# Tuning a minibinder against a cyanobacterial NTF2 fold protein

Target sequence: MDNQKEIEKLFESRSEKIYEGFQEALNKYNLLDMRIIEFETATSPTKTKILDDLNEVLRENDIQGLYILQFTLIKGRGEECRWKIRLKNGRWIIKCE

Starting binder sequence: RRRRRRGEEWLDIRVDNFKDPKTGRYIAKARAELRLPNGEVIEMDYEEVVDDNDVDEGLEVALKLMARLKERVGRLPDDIEITVRRRETEPQ

In silico complex, binder last:
């Protein structure tokens, strides 16, 4: 999973499904009026209930080898989301634009 | 630094989970900045001792801080950001 260009295509082509998957996961935690606008990943898994659910969304969309470490929520729904990838300090930061 | 445009009122919450070096216990600390329409910024902290360095517990602390703010000011703005992070040191 070291092909950045292929991963960028997956995020782009599955953008709506990833967004909707995140919303389903957030619903389990009573966060329906929030949405993830940004998250940062690593190549090693972390163990927490909400992160497991969010990482499962990535797996369900054929994105392997990336594990969400932290994320930022904002209030609001229904905005279009196009996931953009940036590299910063050896980590991938994925932002919804 | 921030790319997103924001209006006159907003709420930012940042949560860090870390190990207290003095006691060895894990702490989830939320810190809020609330900008009111008149330009005033209210800052509030809230923390709890937690069982481990888990993002889920940090998120709960952030939600408790939001409730405390809402009690103090009556209502929260629509523009809310919450960032949940593990601290820089790894847990045991």
């Amino acid at each position: 999973m070291d092909n950045q260009k292929e991963i960028e295509k997956l995020f782009e082509s599955r953008s709506e499904k990833i967004y909707e998957g995140f919303q389903e996961a957030l619903n389990k935690y009573n966060l329906l009026d929030m949405r993830i606008i940004e998250f940062e990943t690593a190549t090693s898994p972390t163990k927490t209930k909400i992160l497991d659910d969010l990482n499962e969304v990535l797996r369900e969309n054929d994105i392997q080898g990336l594990y969400i470490l932290q994320f930022t929520l904002i209030k609001g729904r229904g905005e279009e989301c196009r996931w953009k990838i940036r590299l910063k300090n050896g980590r991938w930061i994925i932002k919804c634009e | 630094r921030r790319r997103r445009r924001r209006g006159e009122e907003w709420l930012d919450i940042r949560v860090d989970n870390f190990k207290d070096p003095k006691t060895g216990r894990y702490i989830a600390k939320a810190r809020a900045e609330l900008r009111l329409p008149n330009g005033e910024v209210i800052e509030m902290d809230y923390e709890e001792v937690v069982d481990d360095n888990d993002v889920d517990e940090g998120l709960e602390v952030a939600l408790k801080l939001m409730a405390r703010l809402k009690e103090r000011v009556g209502r929260l703005p629509d523009d809310i950001e919450i960032t949940v992070r593990r601290r820089e040191t790894e847990p045991q």

The target is an NTF2 fold immunity protein domain-containing protein from unclassified Cyanobacteriota, and the binder is a 92-residue miniprotein. The site includes a target strand running from Leu69 to Lys75, a loop and helix spanning Thr46 to Leu51, and nearby Tyr29, Leu31 and Met34.

At the start, the binder's fourth strand pairs with the target strand: binder Ile82 and Val84 make backbone hydrogen bonds to target Leu73 and Phe71. Val55 and Asp56, in the binder's first helix, lie against target residues 48 to 51. All structures and binding outcomes here are predictions from modeled complexes, not measurements.

## R3K + I80L + R86K

These changes are predicted to be tolerated, and the starting design remains the running best. Binder Leu80 reaches target Met34, and binder Lys86 settles against the target's Thr46 to Thr48 loop, while binder Lys3 makes no lasting contact. The additions may be offset by the loss of packing at binder Asp54 and Asp56.

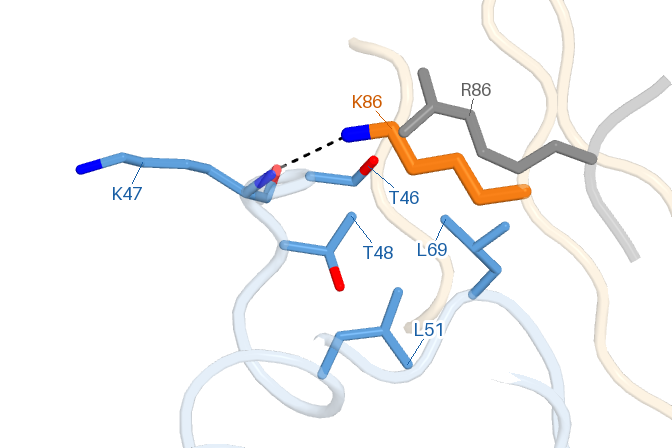
R86K near target Thr46, Lys47 and Thr48, with the old side chain gray, the new one orange and target residues blue. Throughout, dashed lines are the polar contacts of just the one model drawn; some don't hold up in repeat predictions, and the text doesn't count them.

## R86F

Predicted affinity increases sharply, and this variant becomes the running best. Binder Arg86 only grazes the surface, whereas Phe86 rests against target Thr46, Thr48, Leu51 and Leu69 and makes a backbone hydrogen bond to Leu69. Those leucines and threonine methyl groups probably suit an uncharged ring much better than a flexible, charged arginine or lysine.

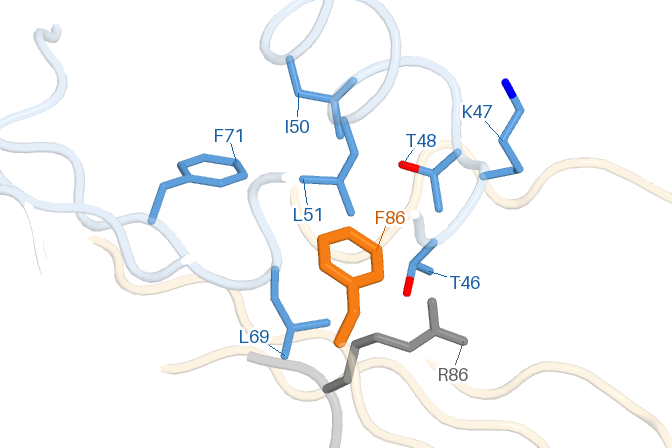
R86F among target Thr46, Thr48, Leu51 and Leu69.

## R85I + F86I

The pair is predicted to be very damaging. Binder position 85 still touches target Gln70, but binder Ile86 keeps only the target threonines, losing Leu51 and Leu69 along with the backbone bond. The short, branched side chain seems unable to reach as far as the ring, although either change could contribute.

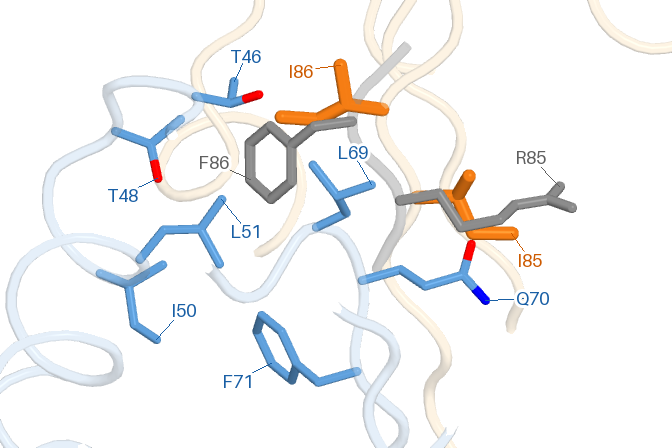
R85I + F86I beside target Thr48, Leu51, Leu69 and Gln70.

## D56F + L63W + T83Y

Predicted binding is reduced. Binder Phe56 meets target Tyr29 as the aspartate does, and binder Trp63 newly reaches target Leu31. However, binder Tyr83 trades a hydrogen bond with target Thr72 for one with Gln70, and binder Phe86 loses its backbone bond to target Leu69. Disturbed strand pairing may outweigh the extra hydrophobic contact.

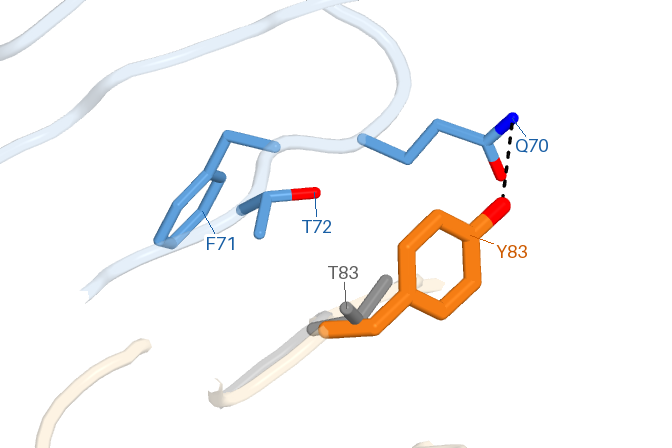
T83Y alongside target Gln70, Phe71 and Thr72.

## D56A + I80Y

This variant gives a predicted loss. Binder Ala56 lets go of target Tyr29, and binder Tyr80 sits loosely, without the isoleucine's backbone bond to target Lys75. Binder Ile82 also leaves target Met34, so this end of the pairing looks less secure.

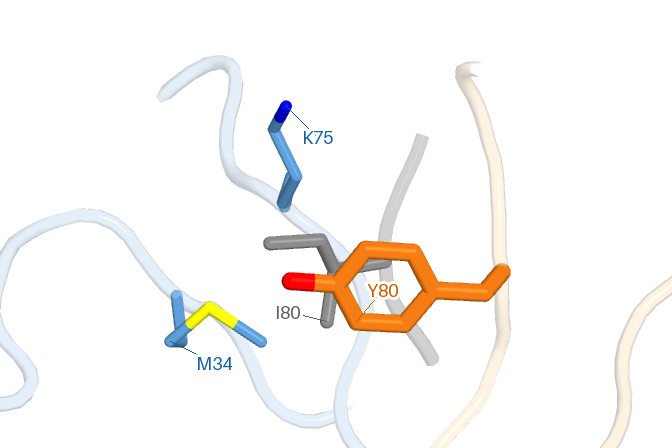
I80Y near target Met34 and Lys75.

## D56Q + I80E + E81A

Predicted affinity decreases steeply, and the binder cannot be placed reliably on the target. In the running best, these positions touch target Tyr29, Lys75, Thr72 and Ile74. A charge at binder position 80 and a truncated side chain at 81 could weaken that packing, but there are no trustworthy new contacts to check.

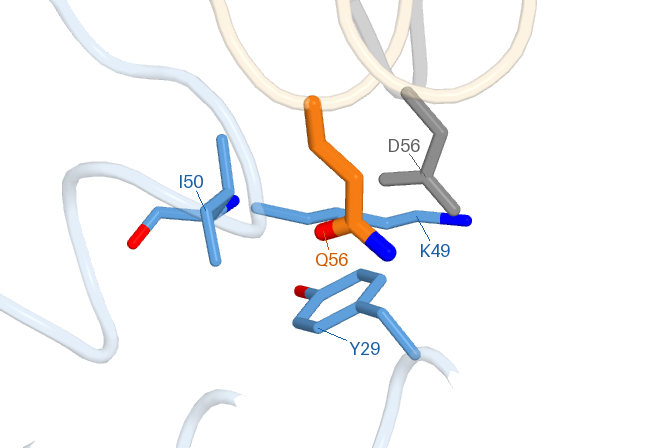
D56Q, overlaid on the earlier design's pose, near target Tyr29, Lys49 and Ile50.

## N53R + I80Y + V84F

Together these are predicted to boost binding, and all three are carried forward. Binder Phe84 retains the valine's backbone bond and packing with target Phe71 and extends to Leu73. Binder Tyr80 now leans on target Met34 in place of Lys75, while binder Arg53 merely brushes the target's Thr46 loop.

Fuller coverage of the target's hydrophobic strand is a plausible cause, though no change is isolated. I80Y has now appeared in both a loss and a gain, so its value may depend on its neighbors.

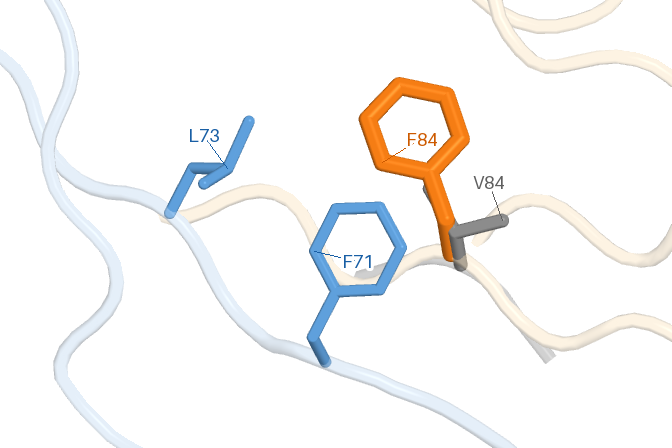
V84F against target Phe71 and Leu73.

## F86R

Restoring the arginine brings a large predicted loss and leaves no dependable model of the complex. In the running best, binder Phe86 sits among target Thr48, Ile50, Leu51 and Phe71. The changes adopted since R86F apparently cannot compensate for putting a charge back into this largely nonpolar patch.

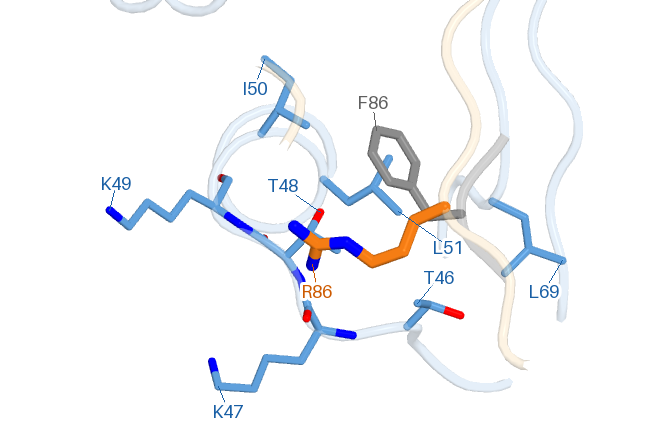
F86R, overlaid on the earlier design's pose, near target Thr48, Ile50, Leu51 and Leu69.

## R31H + V55L + L59F

Predicted binding is improved, making this the running best. Binder Leu55 keeps the valine's contacts with target Tyr29 and Ile50 and adds Leu31 and Phe71. Binder Phe59 turns a glancing contact with target Leu31 into real packing, and binder Arg53 and Asp54 gain hydrogen bonds to the target. Since binder His31 has no steady partner on the target, the larger hydrophobic side chains on the helix are the likelier explanation.

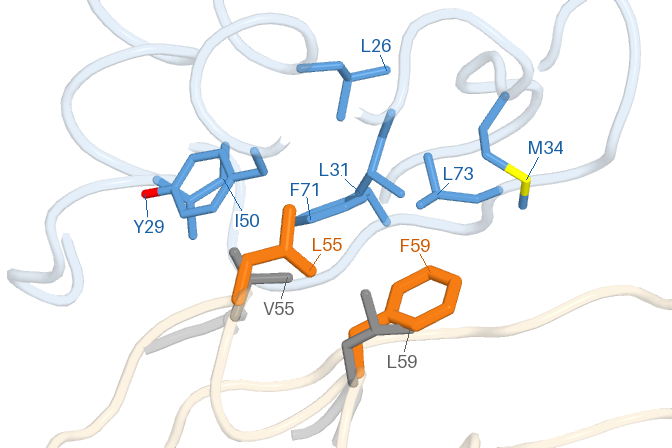
V55L + L59F facing target Tyr29, Leu31, Ile50 and Phe71.

## D54Y + F86I

This combination is predicted to diminish binding greatly. Binder Asp54 hydrogen bonds to target Tyr29 and the Ile50 backbone, whereas the tyrosine only skims target Lys49. Binder Ile86 gives up the ring's hydrophobic partners and touches just target Thr46. The blame cannot be divided, but isoleucine again falls short of target Leu51.

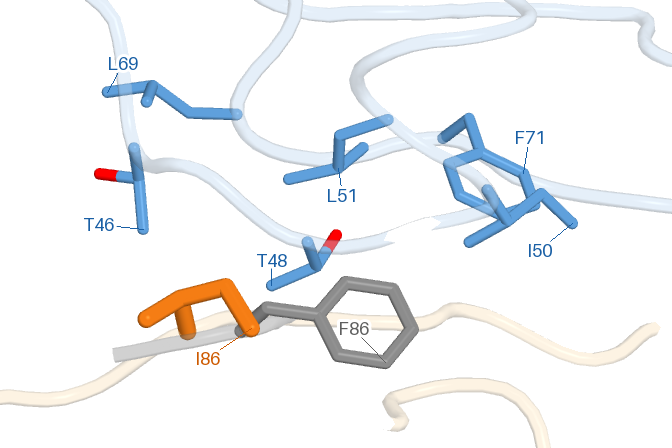
F86I among target Thr46, Thr48, Ile50, Leu51 and Phe71.

## L55F + F86Y

The pair is predicted to be advantageous, and both changes join the running best. Binder Phe55 meets the same target residues as the leucine, namely Tyr29, Leu31, Ile50 and Phe71, and may fill the space between them more completely. Binder Tyr86 holds target Thr48 and Leu51, gives up Ile50 and Phe71, and recovers the backbone bond to Leu69. With hydrogen bonds also lost at binder Arg53 and Asp54, the contacts alone do not settle where the gain arises.

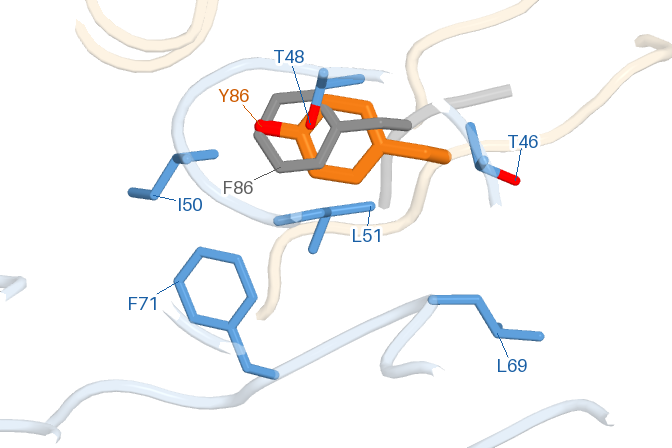
F86Y beside target Thr48, Leu51 and Leu69.

## F84T

This single change causes a large predicted loss. Binder Thr84 preserves the backbone bond and contact with target Phe71 but no longer reaches Leu73, and binder Tyr80 slips off target Met34. Threonine is a good strand former, so the cost probably lies in replacing a broad hydrophobic surface with a small polar group.

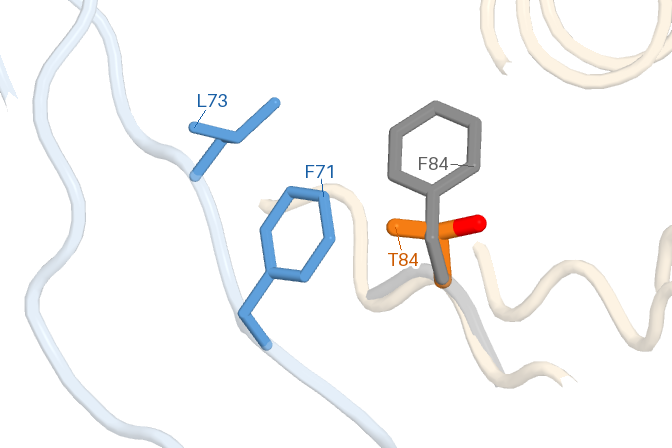
F84T next to target Phe71 and Leu73.

## R2I + I82N + R85L

Predicted binding is severely reduced, and the binder's position becomes uncertain. In the running best, binder Arg2 hardly meets the target, binder Arg85 lies on target Gln70, and binder Ile82 both pairs with and covers target Leu73. A polar asparagine against that leucine is a reasonable suspect, though it is not tested alone.

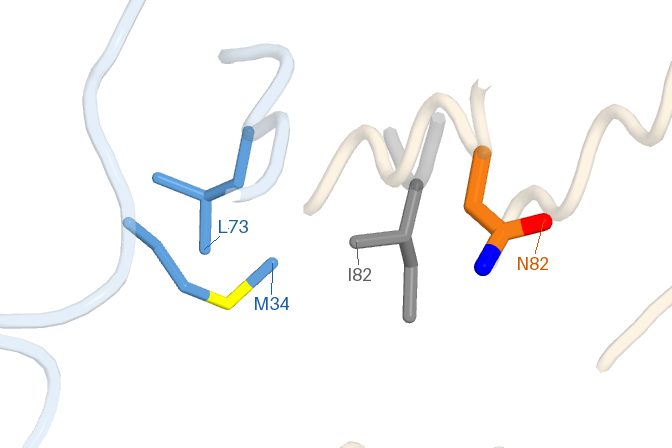
I82N, overlaid on the earlier design's pose, near target Met34 and Leu73.

## R53N + F59L + Y80I

Returning these positions to their starting residues is predicted to be highly damaging. Binder Asn53 keeps target Thr48 but loses Thr46, binder Leu59 scarcely reaches target Leu31, and binder Ile80 lacks the tyrosine's packing against target Met34 and Lys75. The smaller side chains appear to loosen several edges of the interface at once.

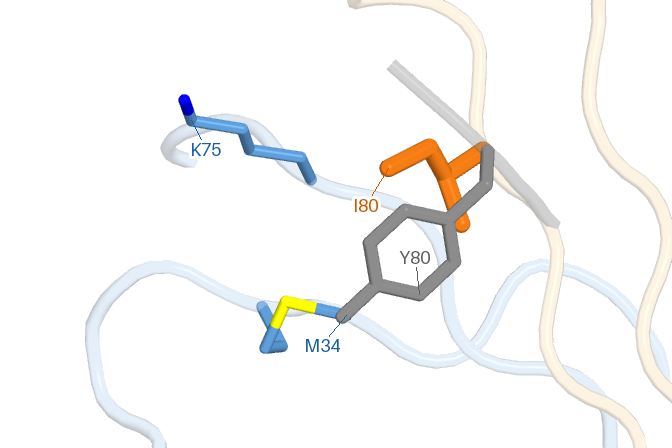
Y80I beside target Met34 and Lys75.

## R53Y + F55V + Y80L

Here predicted affinity decreases markedly. Binder Val55 holds target Tyr29 and Ile50 but falls short of Leu31 and Phe71, which suggests that this patch needs more bulk. Binder Tyr53 also loses target Thr46, and binder Leu80 makes only faint contact with the target strand, so the cause may be shared.

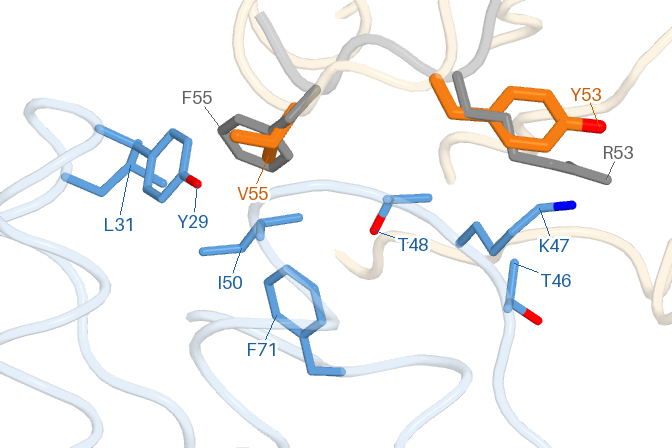
R53Y + F55V near target Tyr29, Leu31, Thr48, Ile50 and Phe71.

## Y80H + I82V + F84Y

The result is a large predicted loss, and the binder shifts. Binder Tyr84 now pairs with target Leu73 instead of Phe71, and binder Tyr86 takes over the bond to Phe71, amounting to a two-residue slip in strand register. Binder His80 and Val82 are left nearly detached. Weaker anchoring at those positions, or the added hydroxyl at 84, could drive the slip.

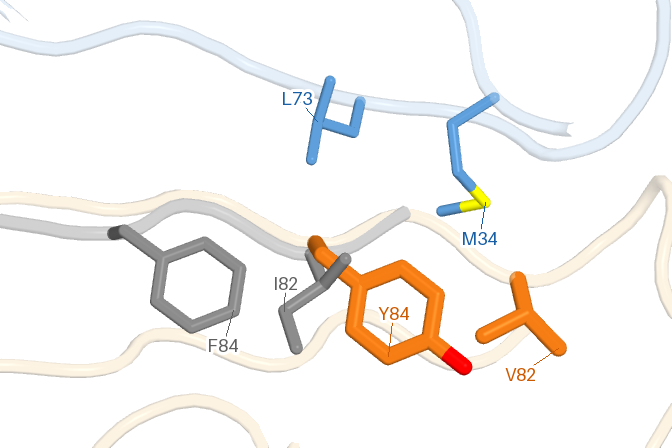
I82V + F84Y near target Met34 and Leu73, with the old binder superposed on the new pose.

## Y80D + I82V + T83M

These changes are predicted to diminish binding strongly. Binder Asp80 has no stable contact, and binder Met83 touches target Thr72 and Ile74 without the threonine's hydrogen bond. The strand slips again, with binder Phe84 replacing residue 82 as the partner of target Leu73. Both shifted variants carry I82V and lose Tyr80, hinting that these binder positions help set the register.

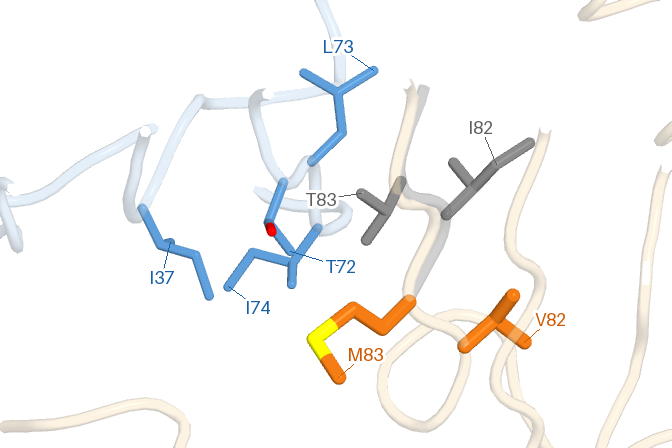
I82V + T83M near target Thr72, Leu73 and Ile74, with the old binder superposed on the new pose.

## R2W + F84I + Y86F

Predicted binding is much reduced, even though binder Trp2 finds target Ile74. Binder Phe86 keeps the tyrosine's contacts and serves well in earlier designs, so suspicion falls on binder Ile84. Like threonine, it touches target Phe71 but misses Leu73, suggesting that this position needs reach as well as hydrophobicity.

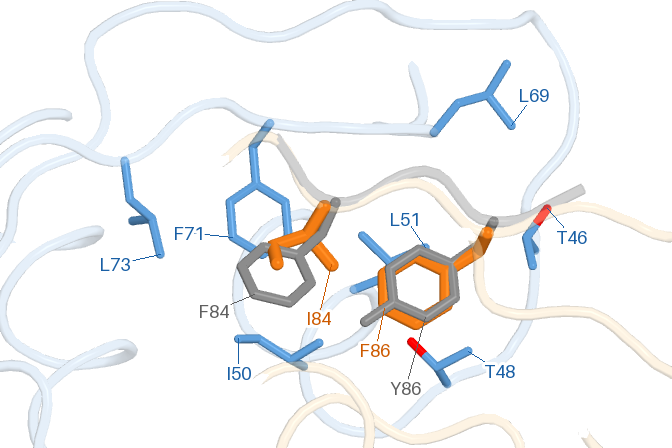
F84I + Y86F among target Thr48, Leu51, Leu69, Phe71 and Leu73.

## F55W + D78W + F84L

This variant is predicted to be very damaging, and no credible bound arrangement emerges. Tryptophan may be too large at binder position 55, and leucine may not cover what binder Phe84 does. Replacing binder Asp78 could also disturb its backbone bond to target Lys75. Without reliable contacts, these remain guesses.

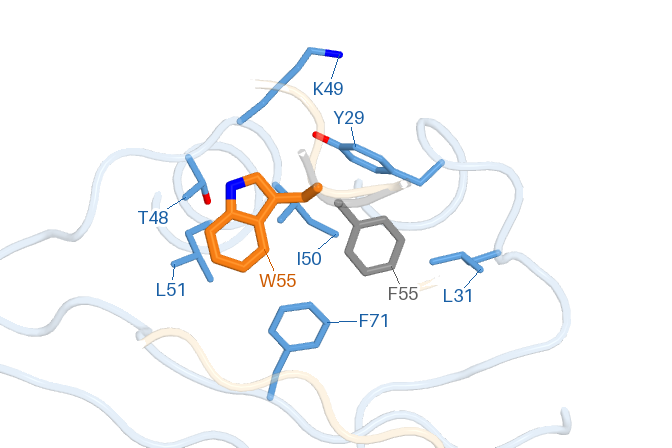
F55W, overlaid on the earlier design's pose, near target Tyr29, Leu31, Ile50 and Phe71.

## The final design and what the target wants

The overall best is the design reached with L55F + F86Y, whose predicted binding is greatly improved over the start, with a confidently modeled interface. Relative to the starting sequence, it carries R31H + N53R + V55F + L59F + I80Y + V84F + R86Y.

Final binder sequence: RRRRRRGEEWLDIRVDNFKDPKTGRYIAKAHAELRLPNGEVIEMDYEEVVDDRDFDEGFEVALKLMARLKERVGRLPDDYEITFRYRETEPQ

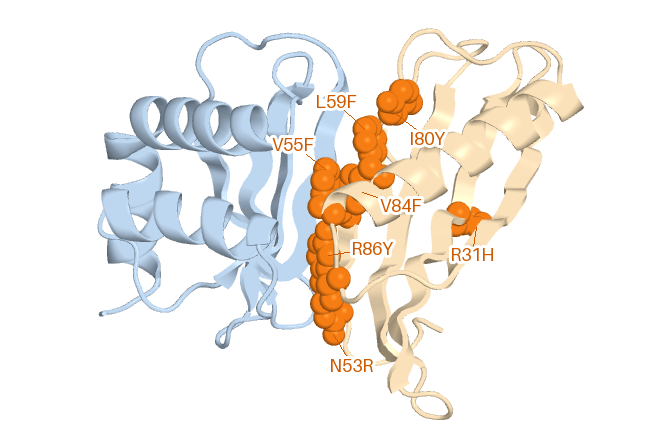
The final complex, with the target pale blue, the binder pale orange and side chains that differ from the start as orange spheres.

The predictions favor a binder strand paired with target Leu69, Phe71 and Leu73, with aromatic side chains covering the adjacent hydrophobic surface. Single changes give the firmest evidence at binder positions 86 and 84. Position 86 does best with a ring, Phe or Tyr, against target Thr48 and Leu51, and position 84 with a Phe that spans target Phe71 and Leu73.

The other preferences rest on combined changes. On the binder helix, the predictions favor Phe55 among target Tyr29, Leu31, Ile50 and Phe71, supported by binder Phe59. Along the pairing, they favor binder Ile82 on target Leu73, binder Thr83 hydrogen bonded to target Thr72, and binder Tyr80 against target Met34 and Lys75. Binder Arg53 covers the target's Thr46 loop at the rim.

In the binder, the predictions argue against a charge or isoleucine at 86, smaller side chains at 84, and shortened or polar replacements for Ile82. Acidic residues at 80 and tryptophan at 55 appear only in variants with large predicted losses. Added bulk is favored where it bridges neighboring hydrophobic target residues and leaves the strand pairing in register.